Q: What is the starting design, and how does it sit on its target?

The target is a DUF2795 domain-containing protein from Pseudonocardia, possibly just one domain of it: MGSRFHDSTADAIPGAVRRLTLEFPAMPRPEVVQVVRASRSDLAGVPTGAVPELLERLARERLLMRAE

The binder is an antibody Fv, numbered sequentially along each chain: VH: QVQLVESGGGVVQPGRSLRLSCAASGFDFEDYSMHWVRQAPGKGLEWVALISRLLQLQYYADSVKGRFTISRDNSKNTVYLQVNTLRAEDTALYYCARALGKPGKSPSRRLKYWGQGTLVTVSS VL: QSVLTQPPSVSAAPGQMVTISCSGSSSNTGSNGRSWYQHLPGTAPKLLIYDNNKRPSGIPDRFSGSKSGTSVTLGITGLQTGDEADYYCGTRGSSSVDTVFGGGTKLTVL

Predicted structure:
């Protein structure tokens, strides 16, 4: 919880993809990208300052559910 | 000892609603994804819905999307299934189930623990 | 309908061996790990096998799983009358997060 990283909106997707690709090495990178982009789209109504942390948390749980 | 107890089933007319509950005990409820699975009379098992542990993300079978809502109350160790706009084909025994392991590298849809089910009968 | 195909029934005598197949297509469920569930009449389903060939604690080793291509097989040796049940395979759908069950196989122990 309480992310130690605060990415700007411009950096949110690439940063999340980079870190989650490292966290899920067996997951194909295109699938990680797809989940992160879908997660960003689902956060469209969220204040931009909150997006980097929420994006990574949302995408991480989605990847956990898919990694079966 | 892990225990799951479903309730809230009954006989209702088509188009009506029920709220199913599953009371959980014997484990740290907030650490697990929770599932609903149903079995219509004379049919096989059909997965219905799941709710994730961290962000309470909700996933549904196509057959129930838009009509059913899964939710949880971690303070009551309870998962719910709101079943709306019921149809005859929703008649089934509804099981609550918990995955085998905790979240980690590979959360599982391997359903280790099950309740005994609650019966929903949709009849005119 | 079910995207996992199981035979509708199998039978064998006590003490014998039986296998139950579970086939999926590579476009649907082909590479995903399979689980097997035993459903005895009047009881909750019971997880027998996960990840194709692993047994949860408490499941005897006469239950086994194996994989060949997109097909997975449950093997039951030393059949007992108490094994008479419905058996379901399950997995994750290849294009979604949902859970998929096979249509079930009724095992009769004669």
């Amino acid at each position: 919880m309480g992310s130690r990283f605060h990415d700007s909106t411009a950096d949110a997707i690439p940063g999340a993809v980079r870190r989650l690709t490292l966290e899920f090495p067996a997951m194909p990178r295109p699938e990680v990208v797809q989940v992160v982009r879908a997660s960003r789209s689902d956060l469209a109504g969220v204040p931009t300052g909150a997006v980097p942390e929420l994006l990574e948390r949302l995408a991480r749980e989605r990847l956990l559910m898919r990694a079966e | 000892q892990v225990q799951l107890v479903e309730s809230g089933g009954g006989v209702v007319q088509p188009g009506r609603s029920l709220r199913l509950s599953c009371a959980a005990s014997g484990f740290d409820f907030e650490d697990y994804s929770m599932h609903w699975v149903r079995q219509a009379p004379g049919k096989g098992l059909e997965w219905v819905a799941l709710i994730s542990r961290l962000l309470q993300l909700q996933y549904y079978a196509d057959s129930v999307k838009g009509r059913f809502t899964i939710s949880r109350d971690n303070s009551k160790n309870t998962v719910y299934l709101q079943v709306n706009t019921l149809r005859a084909e929703d008649t089934a025994l509804y099981y609550c189930a918990r995955a085998l392991g905790k979240p980690g590298k590979s959360p599982s849809r391997r359903l280790k623990y099950w309740g005994q089910g609650t019966l929903v009968t949709v009849s005119s | 309908q079910s995207v996992l195909t199981q035979p509708p029934s199998v039978s064998a005598a006590p003490g014998q061996m039986v296998t139950i197949s579970c086939s999926g297509s590579s476009s649907n469920t082909g590479s995903n790990g399979r689980s097997w569930y035993q459903h005895l009449p009047g009881t909750a389903p019971k997880l027998l096998i996960y990840d194709n060939n692993k047994r949860p604690s408490g499941i005897p080793d006469r239950f086994s799983g194996s994989k060949s291509g997109t097909s997975v097989t449950l093997g039951i040796t030393g059949l007992q009358t108490g094994d008479e049940a419905d058996y379901y395979c399950g997995t994750r759908g290849s294009s979604s997060v949902d859970t998929v069950f096979g249509g079930g196989t009724k095992l009769t122990v004669l």

A: It has no reliable placement on the target, so its contacts are unknown. All structures and changes in binding here come from computation, not experiment.

Q: What does heavy-chain p.Arg53Gly do in CDR-H2?

A: Arg53 has no known partner. Removing its side chain is predicted to impair binding, and with the placement still uncertain, no contact explains why.

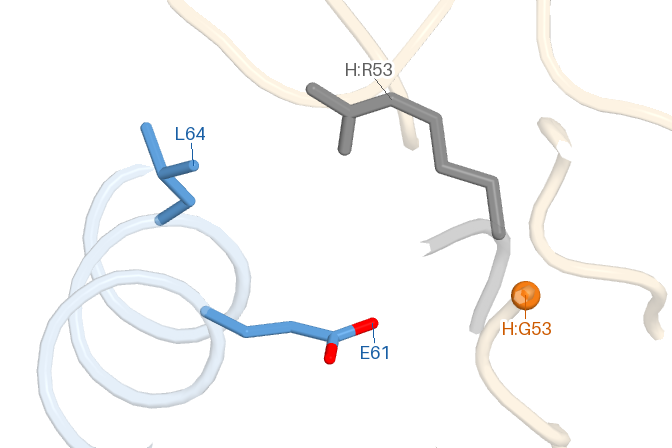
Heavy-chain p.Arg53Gly with target Glu61 and Leu64, showing the old side chain in gray, the new in orange and target residues in blue. Each close-up shows one of several predicted models, with close polar atoms joined by dashes; a bond that most other predictions lack is treated as absent in the text.

Q: And heavy-chain p.Ser33Arg, in CDR-H1?

A: Ser33's contacts are unknown. The candidate is inferior by the score, and the long, positive side chain brings no dependable pose.

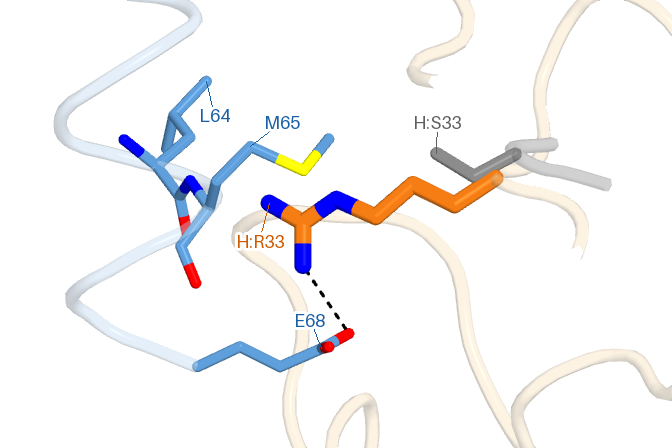
Heavy-chain p.Ser33Arg with target Leu64, Met65 and Glu68.

Q: How does light-chain p.Arg92Trp fare in CDR-L3?

A: Arg92 has no established contact. Trading its charge for an aromatic ring is predicted to impair binding, and the complex stays unresolved.

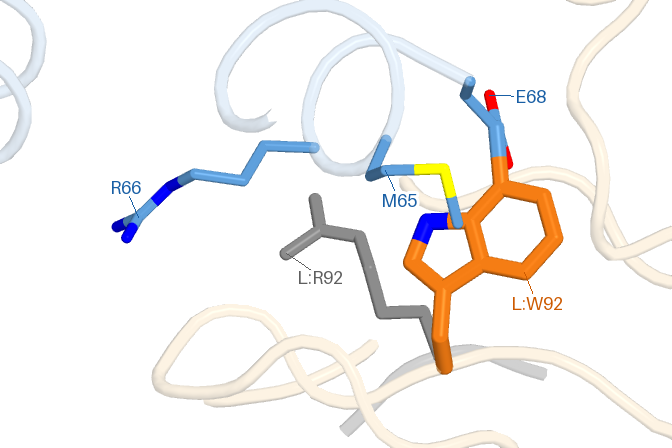
Light-chain p.Arg92Trp with target Met65, Arg66 and Glu68.

Q: What about heavy-chain p.Ser52Tyr?

A: What this CDR-H2 serine touches is unclear. Tyrosine is inferior by the score. Its bulk may be hard to fit, though no trustworthy pose shows that.

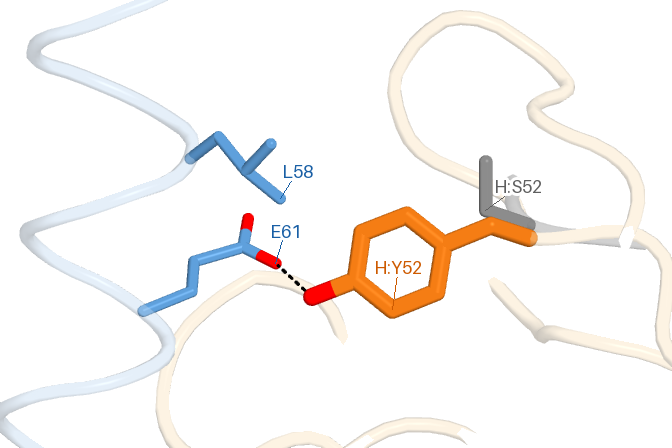
Heavy-chain p.Ser52Tyr with target Leu58 and Glu61, the old binder overlaid on the new pose.

Q: What comes of heavy-chain p.Leu55Ile + p.Pro107Tyr?

A: These sit in CDR-H2 and CDR-H3, neither with known contacts. Together they are predicted to impair binding, and there is no firm interface to show which matters.

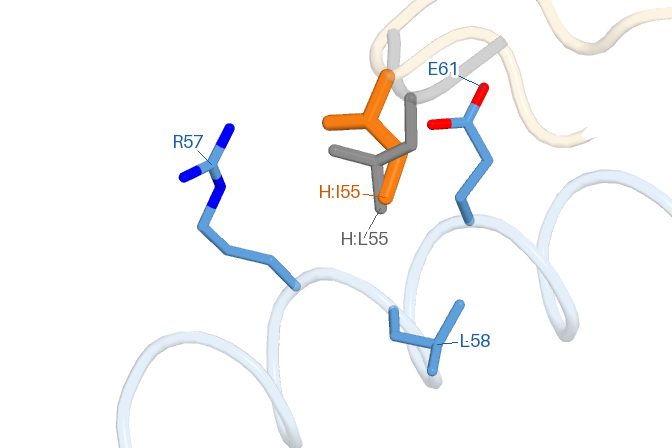
Heavy-chain p.Leu55Ile with target Arg57, Leu58 and Glu61.

Q: And heavy-chain p.Leu55Ile alone?

A: Leu55's partners remain unknown. This candidate is also inferior to the parent by the score, and also unplaced. Moving the side chain's branch point is thus unfavorable even without the tyrosine.

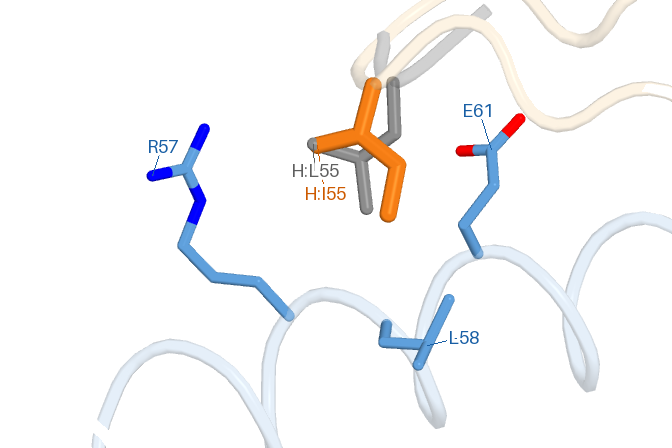
Heavy-chain p.Leu55Ile with target Arg57, Leu58 and Glu61.

Q: How about heavy-chain p.Ser52Lys + p.Leu55Arg?

A: Neither original residue has a defined partner. Adding two positive charges to CDR-H2 is predicted to impair binding, with no settled pose to suggest a cause.

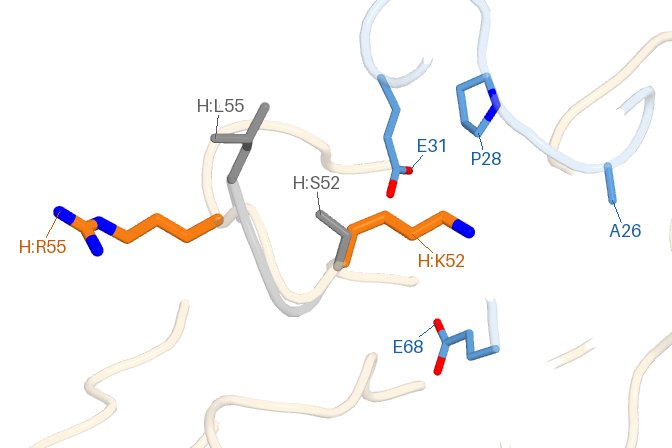
Heavy-chain p.Ser52Lys + p.Leu55Arg with target Ala26, Pro28, Glu31 and Glu68, the old binder overlaid on the new pose.

Q: What follows from heavy-chain p.Ser33Thr + p.Arg109Ser?

A: Contacts are unknown for both Ser33 and CDR-H3's Arg109. The candidate is about level by the score and still lacks a reliable pose, so the parent stays.

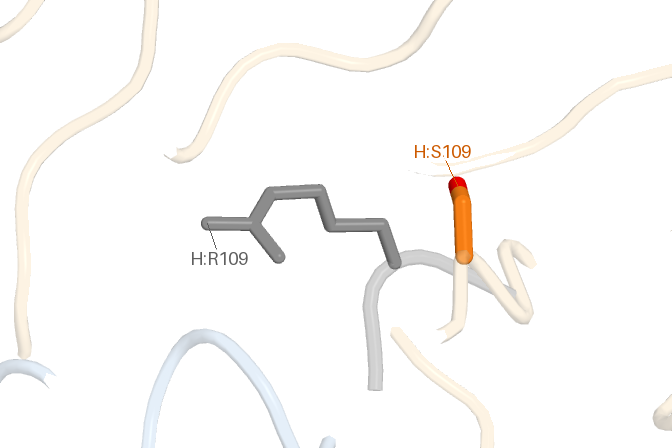
Heavy-chain p.Arg109Ser, the old binder overlaid on the new pose, with no target residue near enough to draw.

Q: What of heavy-chain p.Arg53Lys + p.Pro107Ile?

A: Neither residue can be assigned a contact. The pair, which keeps one charge and removes proline's backbone constraint, is inferior by the score. The placement is too doubtful to explain this.

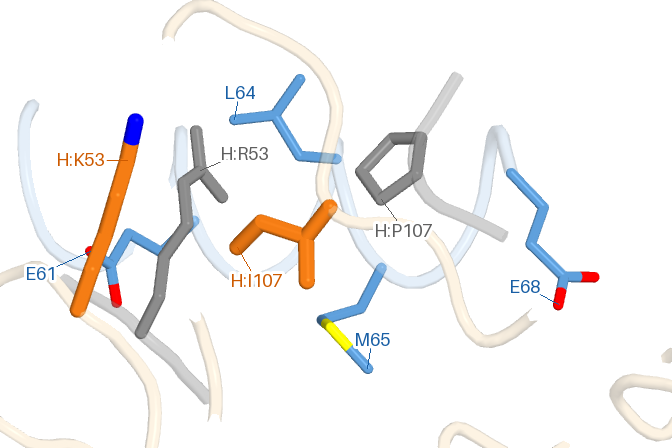
Heavy-chain p.Arg53Lys + p.Pro107Ile with target Glu61, Leu64, Met65 and Glu68.

Q: And heavy-chain p.Ser52Tyr + p.Arg110Asp?

A: Ser52 and CDR-H3's Arg110 have no identified partners. The combination is predicted to impair binding and remains unplaced. Tyrosine was unfavorable alone, so the charge reversal need not be the cause.

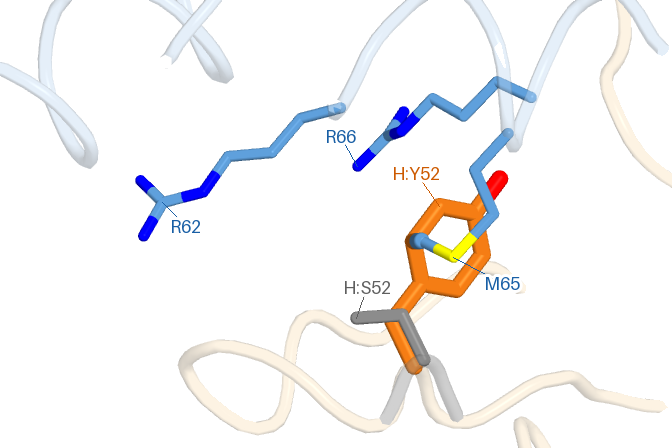
Heavy-chain p.Ser52Tyr with target Arg62, Met65 and Arg66, the old binder overlaid on the new pose.

Q: What happens with heavy-chain p.Leu55Gln + p.Ser106His?

A: Leu55 and CDR-H3's Ser106 have undetermined contacts. By the score, the candidate is inferior, and no credible pose emerges to separate the two effects.

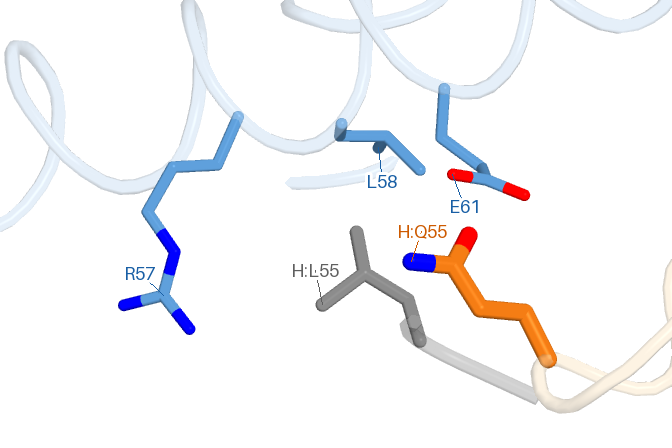
Heavy-chain p.Leu55Gln with target Arg57, Leu58 and Glu61.

Q: How does heavy-chain p.Leu50Asp do?

A: Leu50, at the base of CDR-H2, has no known partner. Aspartate is predicted to impair binding. A charge could be costly in this often sheltered position, but the pose remains uncertain.

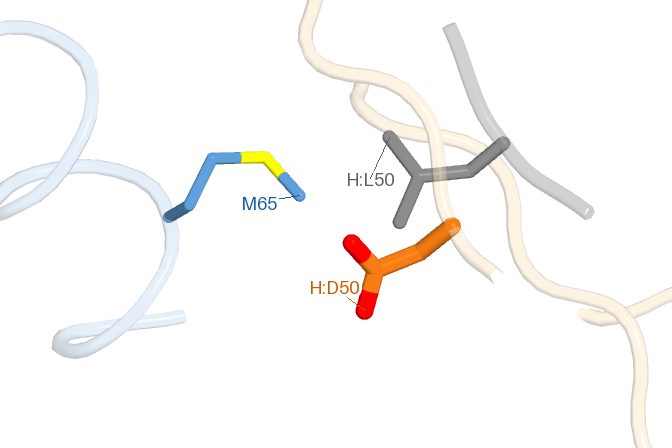
Heavy-chain p.Leu50Asp with target Met65.

Q: What about heavy-chain p.Ser33Met + p.Leu54Glu?

A: Neither Ser33 nor CDR-H2's Leu54 has known contacts. The pair is predicted to improve binding greatly, and this candidate becomes the parent.

There is now a credible pose. Met33 rests against target Leu64, Met65 and Glu68. Glu54 forms a salt bridge with target Arg57 and a backbone hydrogen bond to target Glu61, although it also lies near Glu61's like charge. A flexible hydrophobic side chain and a complementary charge plausibly anchor the binder along this helix, but neither substitution can be credited alone.

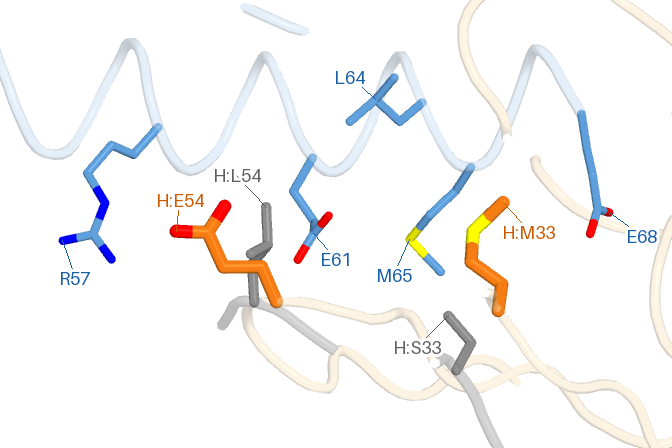
Heavy-chain p.Ser33Met + p.Leu54Glu with target Arg57, Glu61, Leu64, Met65 and Glu68.

Q: And light-chain p.Ser95Gly, in CDR-L3?

A: Ser95 only grazes target Gln34 and Arg66. Glycine is superior by the score and is carried forward. Its backbone hydrogen-bonds to target Arg66, perhaps because losing the side chain lets the loop bend or approach more closely.

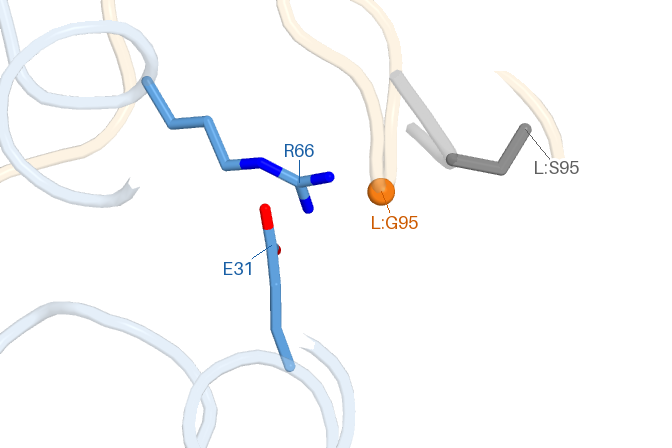
Light-chain p.Ser95Gly with target Glu31 and Arg66.

Q: What does light-chain p.Gly93Arg do in the same loop?

A: Gly93 makes no lasting contact with the target. Arginine is predicted to improve binding and joins the parent, yet it makes no persistent contact either.

Elsewhere, heavy-chain Lys105 gains packing against target Glu23 and Phe24 and a salt bridge with Glu23, while heavy-chain Arg109 loses its salt bridge with target Glu68. The benefit may be indirect, through a shift in CDR-H3.

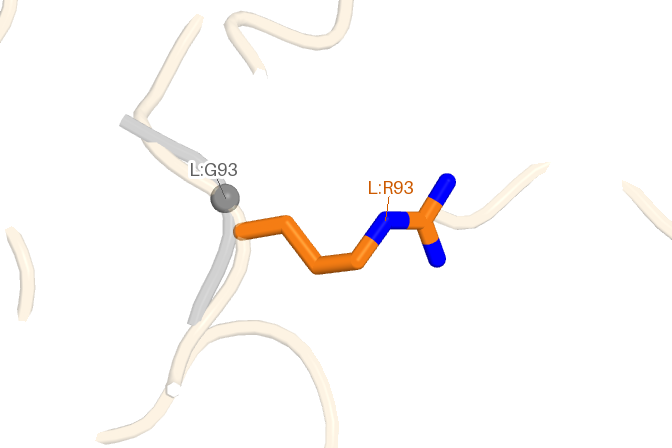
Light-chain p.Gly93Arg, with no target residue near enough to draw.

Q: How about light-chain p.Arg92Lys?

A: Arg92 forms a salt bridge with target Glu31. It also hydrogen-bonds to the backbone of target Arg66 and lies against that residue despite their shared charge. Lysine is inferior by the score, so arginine stays.

Of those contacts, Lys92 keeps only the packing. Heavy-chain His35 loses its hold on target Glu68, and heavy-chain Arg53 its backbone bond to target Glu61. New contacts from heavy-chain Ser108 and Arg109 and light-chain Val97, to target Ala67, Glu68 and Arg66 respectively, apparently do not compensate. Arginine's broad guanidinium group probably bridges two partners in a way lysine's amine cannot.

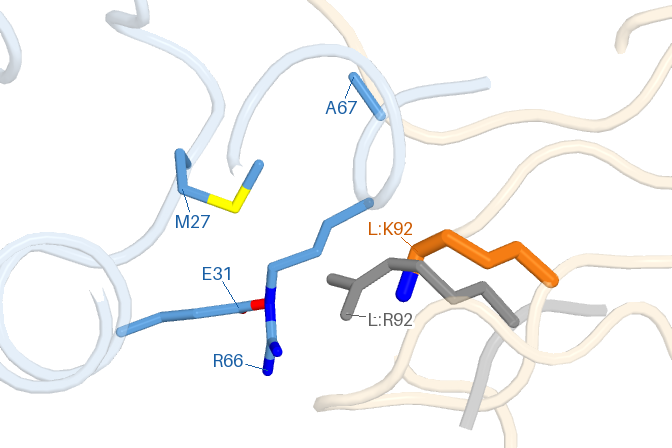
Light-chain p.Arg92Lys with target Met27, Glu31, Arg66 and Ala67.

Q: Which design is best overall?

A: The one carrying heavy-chain p.Ser33Met + p.Leu54Glu and light-chain p.Gly93Arg + p.Ser95Gly. It is far superior to the start by the score, with a confidently modelled interface.

Its sequence is: VH: QVQLVESGGGVVQPGRSLRLSCAASGFDFEDYMMHWVRQAPGKGLEWVALISRELQLQYYADSVKGRFTISRDNSKNTVYLQVNTLRAEDTALYYCARALGKPGKSPSRRLKYWGQGTLVTVSS VL: QSVLTQPPSVSAAPGQMVTISCSGSSSNTGSNGRSWYQHLPGTAPKLLIYDNNKRPSGIPDRFSGSKSGTSVTLGITGLQTGDEADYYCGTRRSGSVDTVFGGGTKLTVL

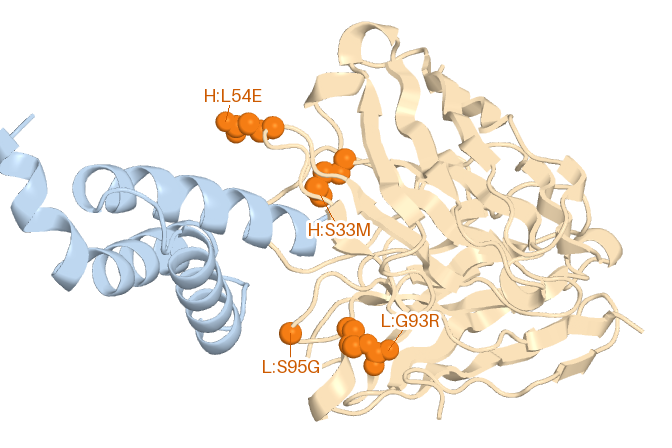
The final complex, with the target pale blue, the binder pale orange and side chains that differ from the start as orange spheres.

Q: What does this target want from a binder?

A: The predictions favor hydrophobic cover for target Leu58, Leu64 and especially Met65, supplied by heavy-chain Met33, Leu50, Leu55, Leu57 and Tyr59 and light-chain Val97. Small, polar heavy-chain Ser52 fits alongside, hydrogen-bonding to target Glu61.

Around that patch they favor matched charges: heavy-chain Glu54 for target Arg57, heavy-chain Lys105 for target Glu23, and light-chain Arg92 for target Glu31. Backbone hydrogen bonds matter too, from heavy-chain residues 104 and 108 to 110 to target Ala67 and Glu68, and from light-chain Gly95 to target Glu31 and Arg66. Heavy-chain His35 also holds target Glu68. Arginine is preferred to glycine at light-chain 93, apparently indirectly.

They disfavor lysine or tryptophan at light-chain 92 and, in the heavy chain, arginine at 33, aspartate at 50, tyrosine at 52, glycine at 53 and isoleucine at 55. Except for the lysine, those warnings come from candidates without a reliable pose, so they are less certain guides to this interface.